# Designing a minibinder against a Pontibacter acetyltransferase

Our target is a GNAT family N-acetyltransferase from Pontibacter.

Target sequence: MEAVQTALETEELLLVPLTLEQMENFNENPEKITASLGVKDHTLFNPQPLYNLNSNFILPRLRKASSTDQAYNTRWLAISKDLNRVVADFLIKKGPDEEGEIEIGYGVYPKYERKGWMTKVVAGFLQWAQDQPRITTVMAETAKENISSIKVLQKNGFILSRETEKFFYWRKKVD

Starting binder: MEVKEIVEKFNKLVAELEKQDVIVDFLSSGPGKDDDGNDVQILNLKLVDKEGKEYPAALKVLVN

This is the structural model for those sequences.
């Protein structure tokens, strides 16, 4: 696979921030994205809240982003090298701010549960984040009842930093 | 009710929440089961109202 677009390669994964051209196709023509990446599965997980997130939040930010800021303002795909398929996606929801903090959201695709893919994807992203001089801390949020997500974060060394009645807030220093 | 019709109603609800200054925030997604035991993908959201009160929400999406 050509690695021009790949931001990080691990033993098992390619982590790929989508370009503006690709994100313009996410909602209506996702097969153009997967074809351009040369992966086998031409379906991307995009239920309506994520569809709206693309249109109302991601695309407006990405269109305004400079070339050096695009990775912070787009959706990322995680591609299994052995399967040649998209197994997860994630995004940077906020940041980096003046303190170097970012916040992420993430999801494993349905066919790929129980193989630890989400844990591996978050680990790979943290490796990429560690190399970014603008990032000092990665943050995430979980509902308290979302045990699976809590475990993913704990396995990646995130530490509980705050909680409210219904939510946990997690932090991982990568500097 | 058709899944397409359900999706349209949900979209209208999300749009109405945004007009009311309710923030809809994506947290994570992953596998789960619905009440009938069917495999679903769960989309985990946080809703935040104008006063800052937080509400967990989970959308169950049939696989495929």
């Amino acid at each position: 696979m050509e690695a021009v677009q790949t931001a990080l390669e691990t033993e098992e994964l390619l982590l790929v921030p989508l370009t503006l051209e690709q994100m313009e196709n996410f909602n209506e023509n996702p097969e153009k994205i997967t074809a351009s990446l040369g992966v086998k599965d031409h379906t991307l997980f995009n239920p309506q809240p994520l569809y709206n997130l693309n249109s109302n939040f991601i695309l407006p930010r990405l269109r305004k982003a400079s070339s050096t800021d695009q990775a912070y303002n787009t959706r990322w795909l995680a591609i299994s090298k052995d399967l040649n398929r998209v197994v997860a996606d994630f995004l940077i929801k906020k940041g980096p701010d003046e303190e170097g903090e970012i916040e992420i959201g993430y999801g494993v695709y349905p066919k790929y549960e129980r193989k630890g893919w989400m844990t591996k994807v978050v680990a790979g992203f943290l490796q990429w984040a560690q190399d970014q001089p603008r990032i000092t801390t990665v943050m995430a949020e979980t509902a308290k009842e979302n045990i699976s997500s809590i475990k993913v974060l704990q396995k990646n060394g995130f530490i509980l930093s705050r909680e409210t009645e219904k939510f946990f807030y997690w932090r991982k220093k990568v500097d | 009710m058709e899944v397409k019709e359900i999706v349209e109603k949900f979209n209208k609800l999300v749009a109405e929440l945004e007009k009311q200054d309710v923030i809809v925030d994506f947290l994570s997604s992953g596998p789960g089961k619905d009440d009938d035991g069917n495999d679903v993908q769960i989309l985990n959201l946080k809703l935040v109202d104008k006063e800052g009160k937080e509400y967990p929400a989970a959308l169950k999406v049939l696989v495929n």

Every structure and binding outcome here is a prediction from modeled complexes, not a measurement.

## 1. V7R, D25E, L27I and Y55G

Following V7R, D25E, L27I and Y55G, predicted affinity drops sharply relative to the starting design. The candidate has no reliable pose, so we can only ask what is disturbed. In the starting binder, Asp25 forms a salt bridge with target Lys93, while Leu27 pairs its backbone with target Tyr106 and rests against Phe167. Altering both may unsettle this first strand, though glycine in the third could also weaken the fold.

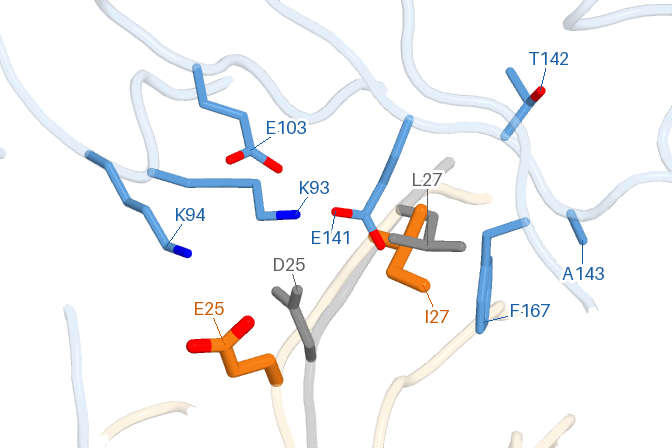
L27I and D25E near target Lys93, Glu141 and Phe167, with old side chains gray, new ones orange and target residues blue. In every panel, a dashed line is a polar contact in that particular model; the description keeps to bonds found in a majority of the models.

## 2. N11T, K46V, E54V and V61M

With N11T, K46V, E54V and V61M, the candidate is predicted to badly underperform the parent sequence, and its placement is uncertain. Binder Asn11 normally hydrogen-bonds to target Gln48, Lys46 pairs with target Glu141, and Glu54 hydrogen-bonds to target Thr164 and Tyr169. Valine can make none of these side-chain bonds, a plausible part of the cost.

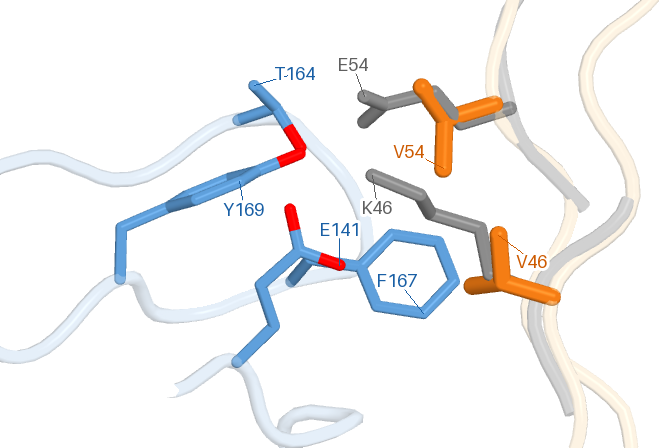
E54V and K46V, laid onto the earlier pose, beside target Glu141, Thr164 and Tyr169.

## 3. F26W and Q41H

Should the binder carry F26W and Q41H, we expect its affinity to rise. Phe26, on the first strand, lies against target Leu50, Leu91, Gly105 and Tyr106. The larger tryptophan keeps these neighbors and reaches Leu53, Asp89 and Phe90, presumably filling the site better. On the second strand, His41 stays against target Phe45 and Pro110 and adds a hydrogen bond to Glu113. Either could help, and both enter the parent sequence.

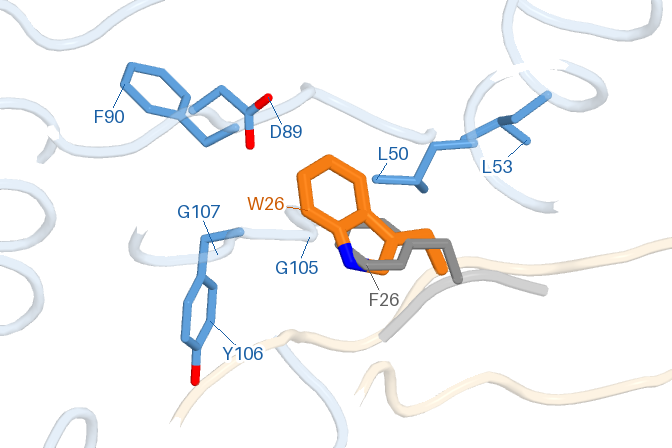
F26W among target Leu50, Leu53, Asp89, Phe90 and Tyr106.

## 4. S28R

When S28R is introduced, modeled binding declines steeply. Binder Ser28 touches target Tyr106 and hydrogen-bonds to Asn146. Arginine keeps both and also reaches Ser148 and Ser149, so contacts alone don't explain the loss. Perhaps a long, charged side chain is costly to accommodate where a small one already fits.

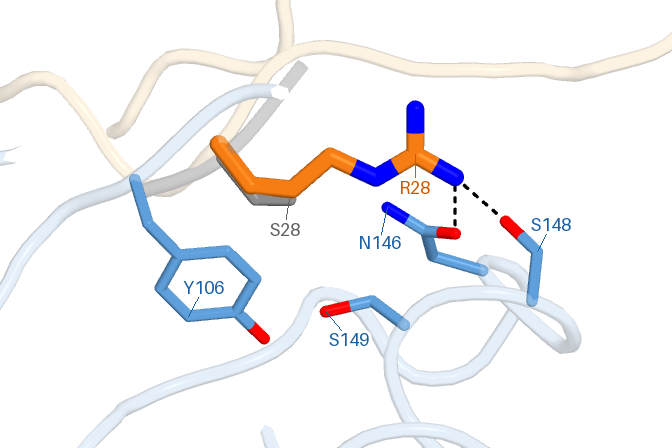
S28R beside target Tyr106, Asn146, Ser148 and Ser149.

## 5. Q20E

If we make Q20E, predicted binding is essentially untouched. Neither glutamine nor glutamate at this helix position holds a contact with the target, which probably explains why the charge is tolerated. We keep the parent sequence.

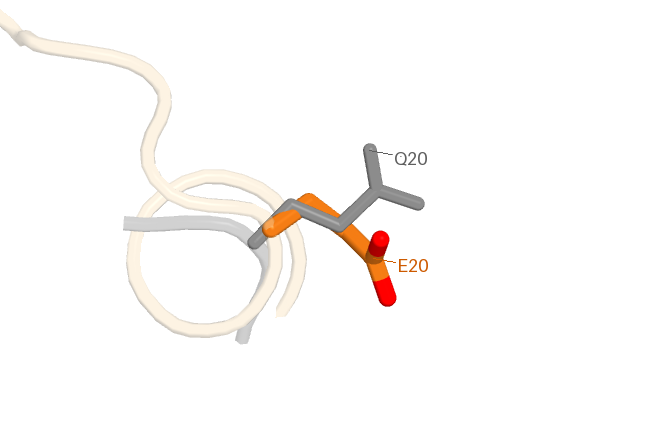
Q20E, with no target residue close enough to draw.

## 6. E18K, W26R, L27H and G30H

After E18K, W26R, L27H and G30H, computed affinity falls far below the parent's, and no trustworthy pose emerges. Binder Trp26 and Leu27 ordinarily meet greasy surfaces, including target Leu50, Leu91 and Phe167, which likely suit arginine and histidine poorly. Binder Glu18, hydrogen-bonded to target Asn52, also reverses charge, so we can't single out a cause.

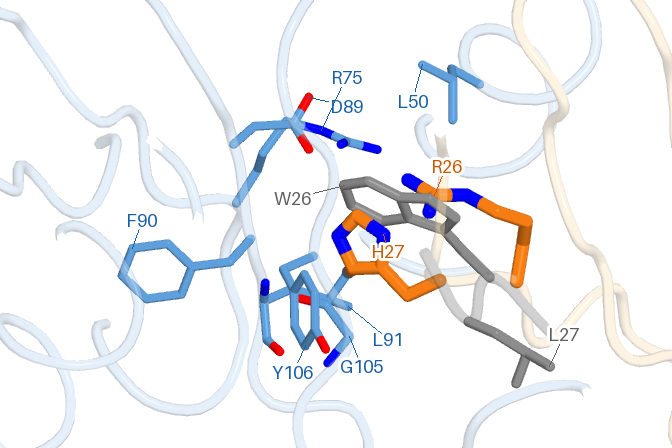
W26R and L27H with target Leu50, Arg75, Leu91 and Tyr106.

## 7. K9Q, I23L, W26F and H41Y

Now take K9Q, I23L, W26F and H41Y: the candidate is predicted to underperform the parent sequence. Binder positions 9 and 23 have no stable contact before or after. Phe26 gives up target Leu50, Leu53, Asp89 and Phe90, while Tyr41 loses the hydrogen bond to target Glu113. That fits a preference for tryptophan at 26, without isolating it.

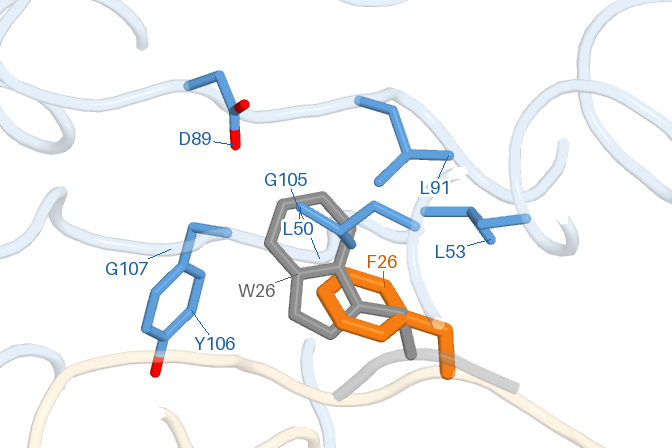
W26F among target Leu50, Leu53, Leu91 and Tyr106.

## 8. L13R

Give the binder L13R, and its predicted affinity rises substantially. Yet neither side chain at this helix position keeps hold of the target. The differences lie elsewhere: binder Glu2 gains a salt bridge with target Lys111 and Val3 settles against target Thr43 and Phe45, while Trp26 lets go of target Leu53 and Asp89. We might infer that the helix sits differently, but the mechanism is unclear. Arg13 is carried forward.

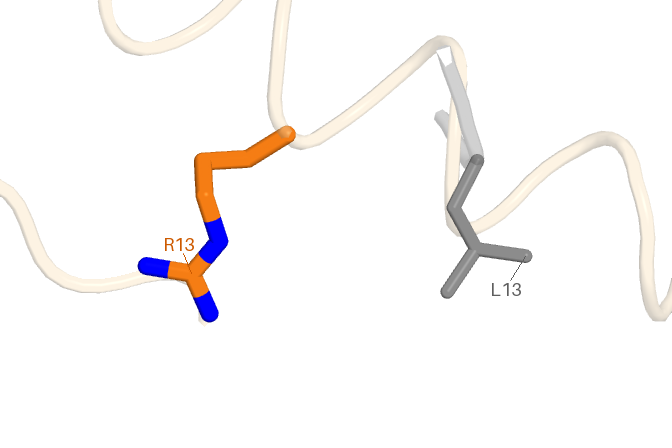
L13R, with the old binder laid onto the new pose and no target residue close enough to draw.

## 9. E18D

When E18D enters the parent sequence, predicted binding weakens greatly. Binder Glu18 only grazes target Asn52 at this stage, and the shorter aspartate has no lasting contact. Farther away, binder Ile23 leaves target Pro49 and His41 leaves target Val108. Aspartate is less favorable in helices than glutamate, so the effect may travel through the binder's own structure.

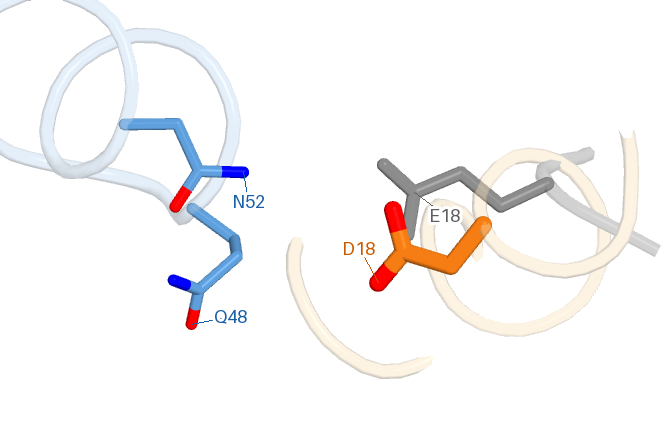
E18D near target Gln48 and Asn52.

## 10. L47A and Y55E

With L47A and Y55E, binding would probably be compromised. Binder Tyr55, on the third strand, brushes target Phe167, whereas glutamate forms a salt bridge with target Lys166. Position 47 has no steady target contact either way. The new charge pair evidently isn't enough, perhaps because binder Lys53 now approaches the same lysine and His41 loses target Val108.

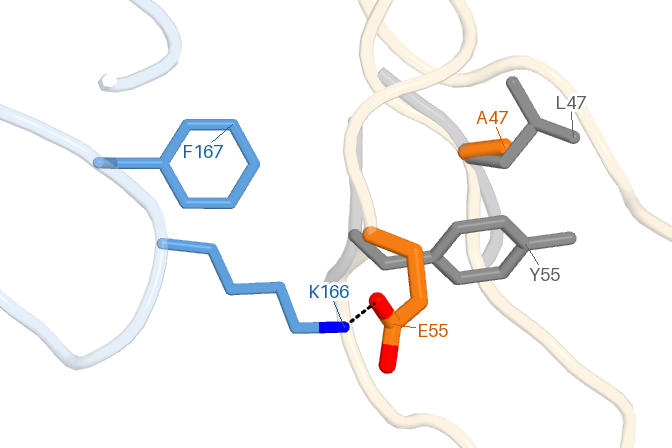
Y55E and L47A, with target Lys166 and Phe167.

## 11. P31M, K33R, D39N and E54V

Following P31M, K33R, D39N and E54V, modeled affinity decreases markedly. Binder Met31 keeps proline's contacts with target Glu113 and Arg114 and adds backbone bonds to Ile147 and Ser148. Positions 33 and 54 are left with little contact. Neutralizing binder Asp39 removes its salt bridge with target Arg114, a possible contributor that we can't separate from the rest.

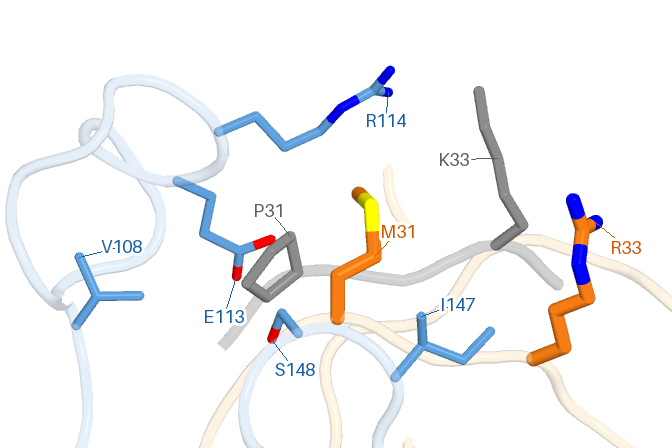
P31M and K33R near target Glu113, Arg114, Ile147 and Ser148.

## 12. I23V, L45I, P56H and V63K

Assessed with I23V, L45I, P56H and V63K, the binder is predicted to fall well short of the parent. Its Ile23 and Leu45 both lean on target Pro49; valine loses that contact and isoleucine scarcely keeps it. Binder His56 gains a hydrogen bond to target Glu145, and Lys63 a salt bridge with target Glu113. These polar gains apparently don't offset the poorer nonpolar fit.

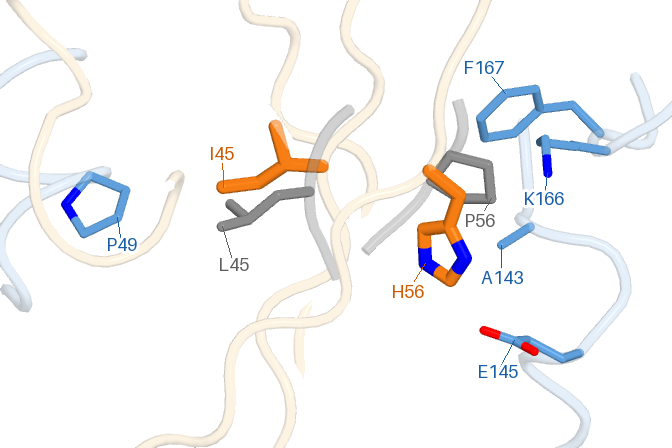
P56H and L45I with target Pro49, Glu145, Lys166 and Phe167.

## 13. W26E and L27N

Should the binder carry W26E and L27N, its expected affinity falls a long way. Glu26 touches only target Pro49 and Leu50, abandoning tryptophan's contacts with Leu91 and Gly105 through Gly107. Asn27 no longer rests on target Phe167. Smaller polar groups seem unable to replace the hydrophobic bulk of this strand.

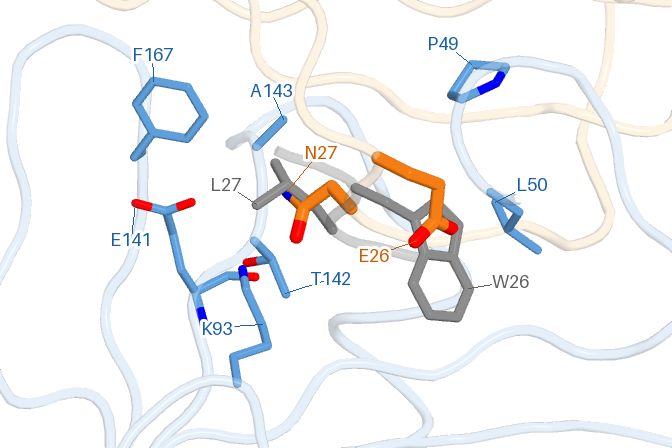
W26E and L27N near target Pro49, Leu50, Glu141 and Phe167.

## 14. V14T, D21Y, L47A and E51D

When V14T, D21Y, L47A and E51D are introduced, predicted binding improves. Only position 14, in the helix, holds a direct contact: valine touches target Pro49, and the similarly shaped, more polar threonine also meets Gln48. Elsewhere, binder Phe10 gains target Pro47 and Trp26 regains target Leu53. We can't apportion credit, and since L47A also appears in candidate 10, it doesn't settle an outcome alone. All four mutations join the parent sequence.

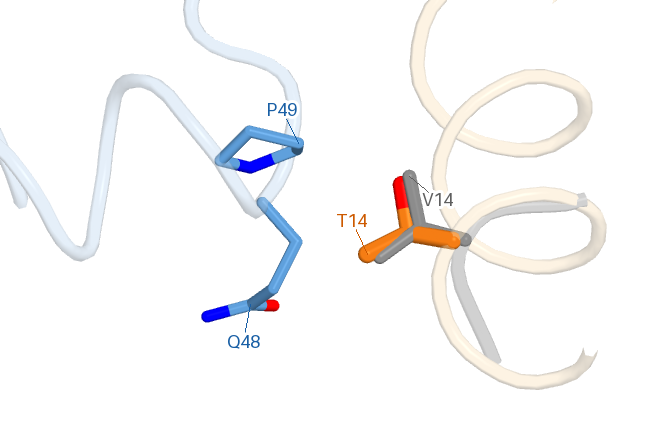
V14T beside target Gln48 and Pro49.

## 15. Y55W

If we make Y55W, modeled binding hardly moves. Binder Tyr55 now lies against target Lys166, and tryptophan does the same. The larger ring finds nothing new, so tyrosine stays.

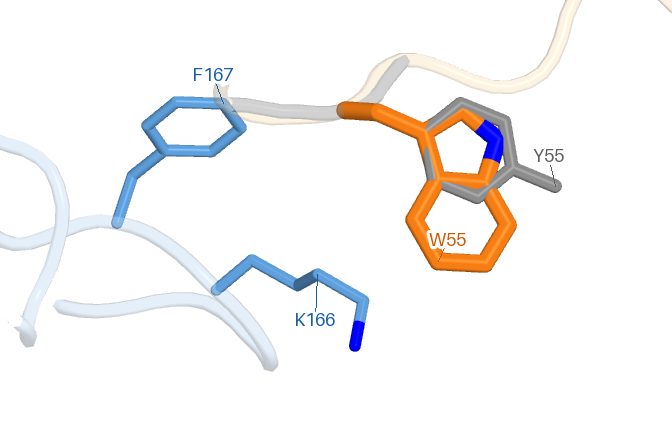
Y55W beside target Lys166 and Phe167.

## 16. E2R, E18R, K33R and L43A

After E2R, E18R, K33R and L43A, predicted affinity decreases relative to the parent. The arginines leave their positions' contacts much as they were. The clearest change is on the second strand, where binder Leu43 covers target Phe45, Pro47 and Pro49 and alanine reaches none of them. Uncovering that patch is a likely cost, though the added positive charge may matter too.

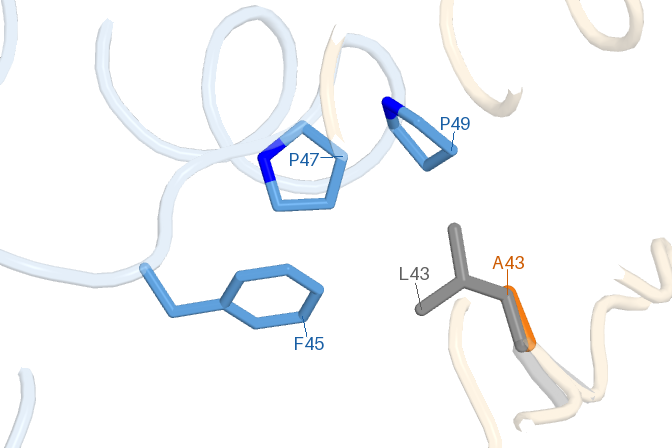
L43A facing target Phe45, Pro47 and Pro49.

## 17. P31H and V63Y

With P31H and V63Y, the candidate is predicted to perform like the parent sequence. Binder His31 stays against target Glu113 and Arg114, and Tyr63, reaching farther than valine, hydrogen-bonds to that glutamate. Meanwhile binder Val3 loses target Phe45 and Val7 loses target Asn46. Gains and losses may cancel, and neither mutation is kept.

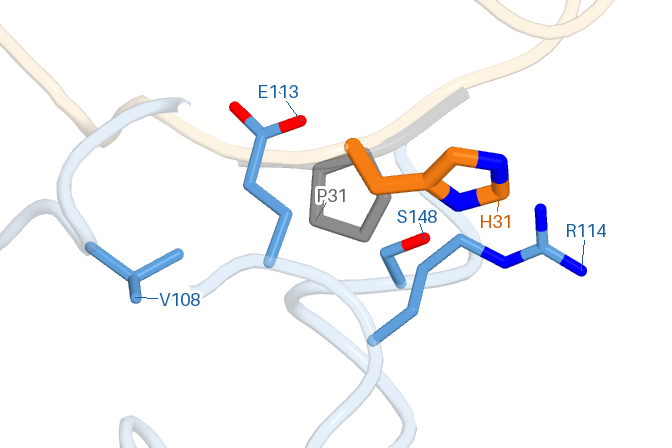
P31H near target Glu113, Arg114 and Ser148.

## 18. S29N, D39I, H41F and E54R

Give the binder S29N, D39I, H41F and E54R, and its computed affinity holds steady. Asn29 preserves the backbone pairing with target Tyr106 and Val108 and adds a bond to the Val108 backbone. Phe41 keeps histidine's packing without its hydrogen bonds, Ile39 gives up the salt bridge to target Arg114, and position 54 remains peripheral. Those polar contacts therefore look replaceable, at least in this combination. The parent sequence stands.

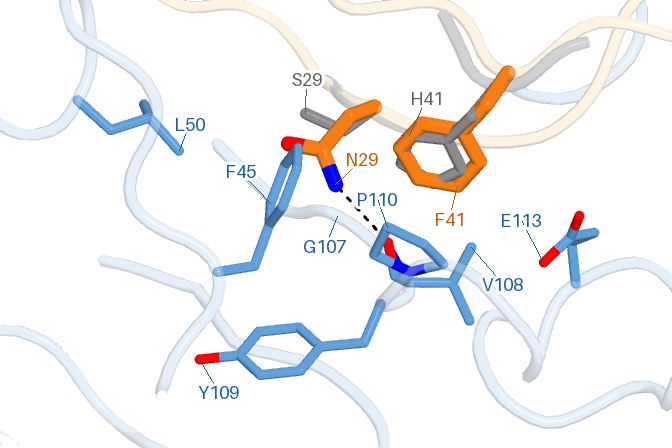
H41F and S29N among target Phe45, Val108, Pro110 and Glu113.

## 19. L43H and L45R

When L43H and L45R are introduced, predicted binding declines sharply. Binder His43 trades leucine's contacts with target Phe45, Pro47 and Pro49 for Leu50, and Arg45 only skims Pro49. These target rings offer mostly nonpolar surface, which probably explains why polar replacements fare poorly.

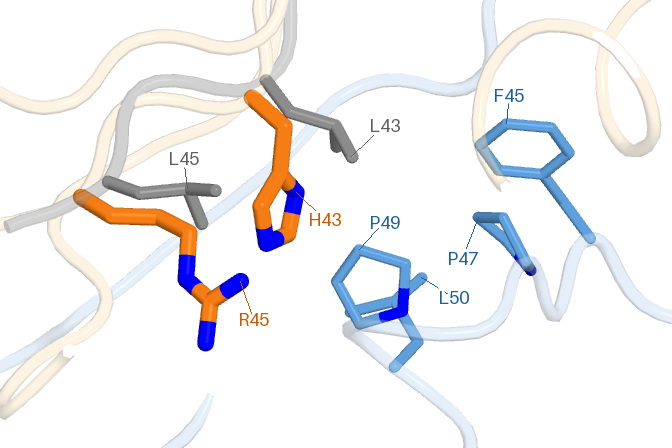
L43H and L45R with target Phe45, Pro47, Pro49 and Leu50.

## What the predictions favor

Candidate 14 is the best overall, with a confidently modeled interface and much stronger predicted binding than the start. It carries L13R, V14T, D21Y, F26W, Q41H, L47A and E51D.

Final binder: MEVKEIVEKFNKRTAELEKQYVIVDWLSSGPGKDDDGNDVHILNLKAVDKDGKEYPAALKVLVN

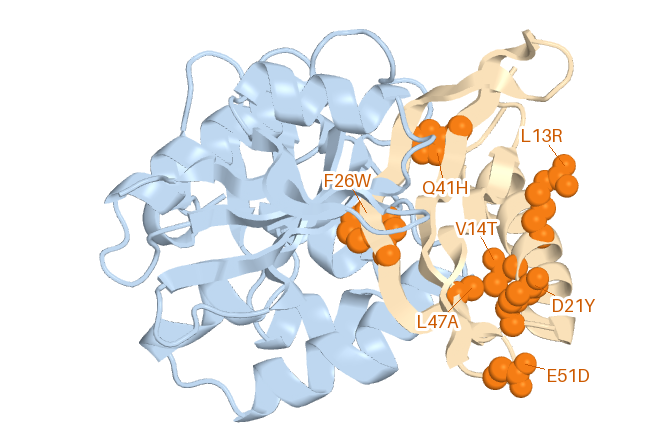
The final complex, with the target pale blue, the binder pale orange and side chains that differ from the start as orange spheres.

The predictions favor a binder whose first strand pairs with the target backbone at Tyr106 and Val108. Along that strand, they favor a large aromatic at 26, here tryptophan, against target Leu50, Leu91 and Tyr106; leucine at 27 against target Phe167; and a small serine at 28 beside target Asn146.

They also favor nonpolar cover for target Phe45, Pro47 and Pro49, supplied by binder Val7, Phe10, Ile23, Leu43 and Leu45, with a ring at binder position 41 against target Pro110. Binder Asp25 and Lys46 complement target Lys93 and Glu141, though neither is tested alone. In the helix, Arg13 and Glu18 are preferred despite little direct contact.

The changes to avoid, on these predictions, are polar replacements at binder positions 26 and 27, shrinking Leu43 or making it and Leu45 polar, arginine at 28 and aspartate at 18. Extra salt bridges at the rim bring no predicted gain in the combinations tried, so preserve the hydrophobic fit first.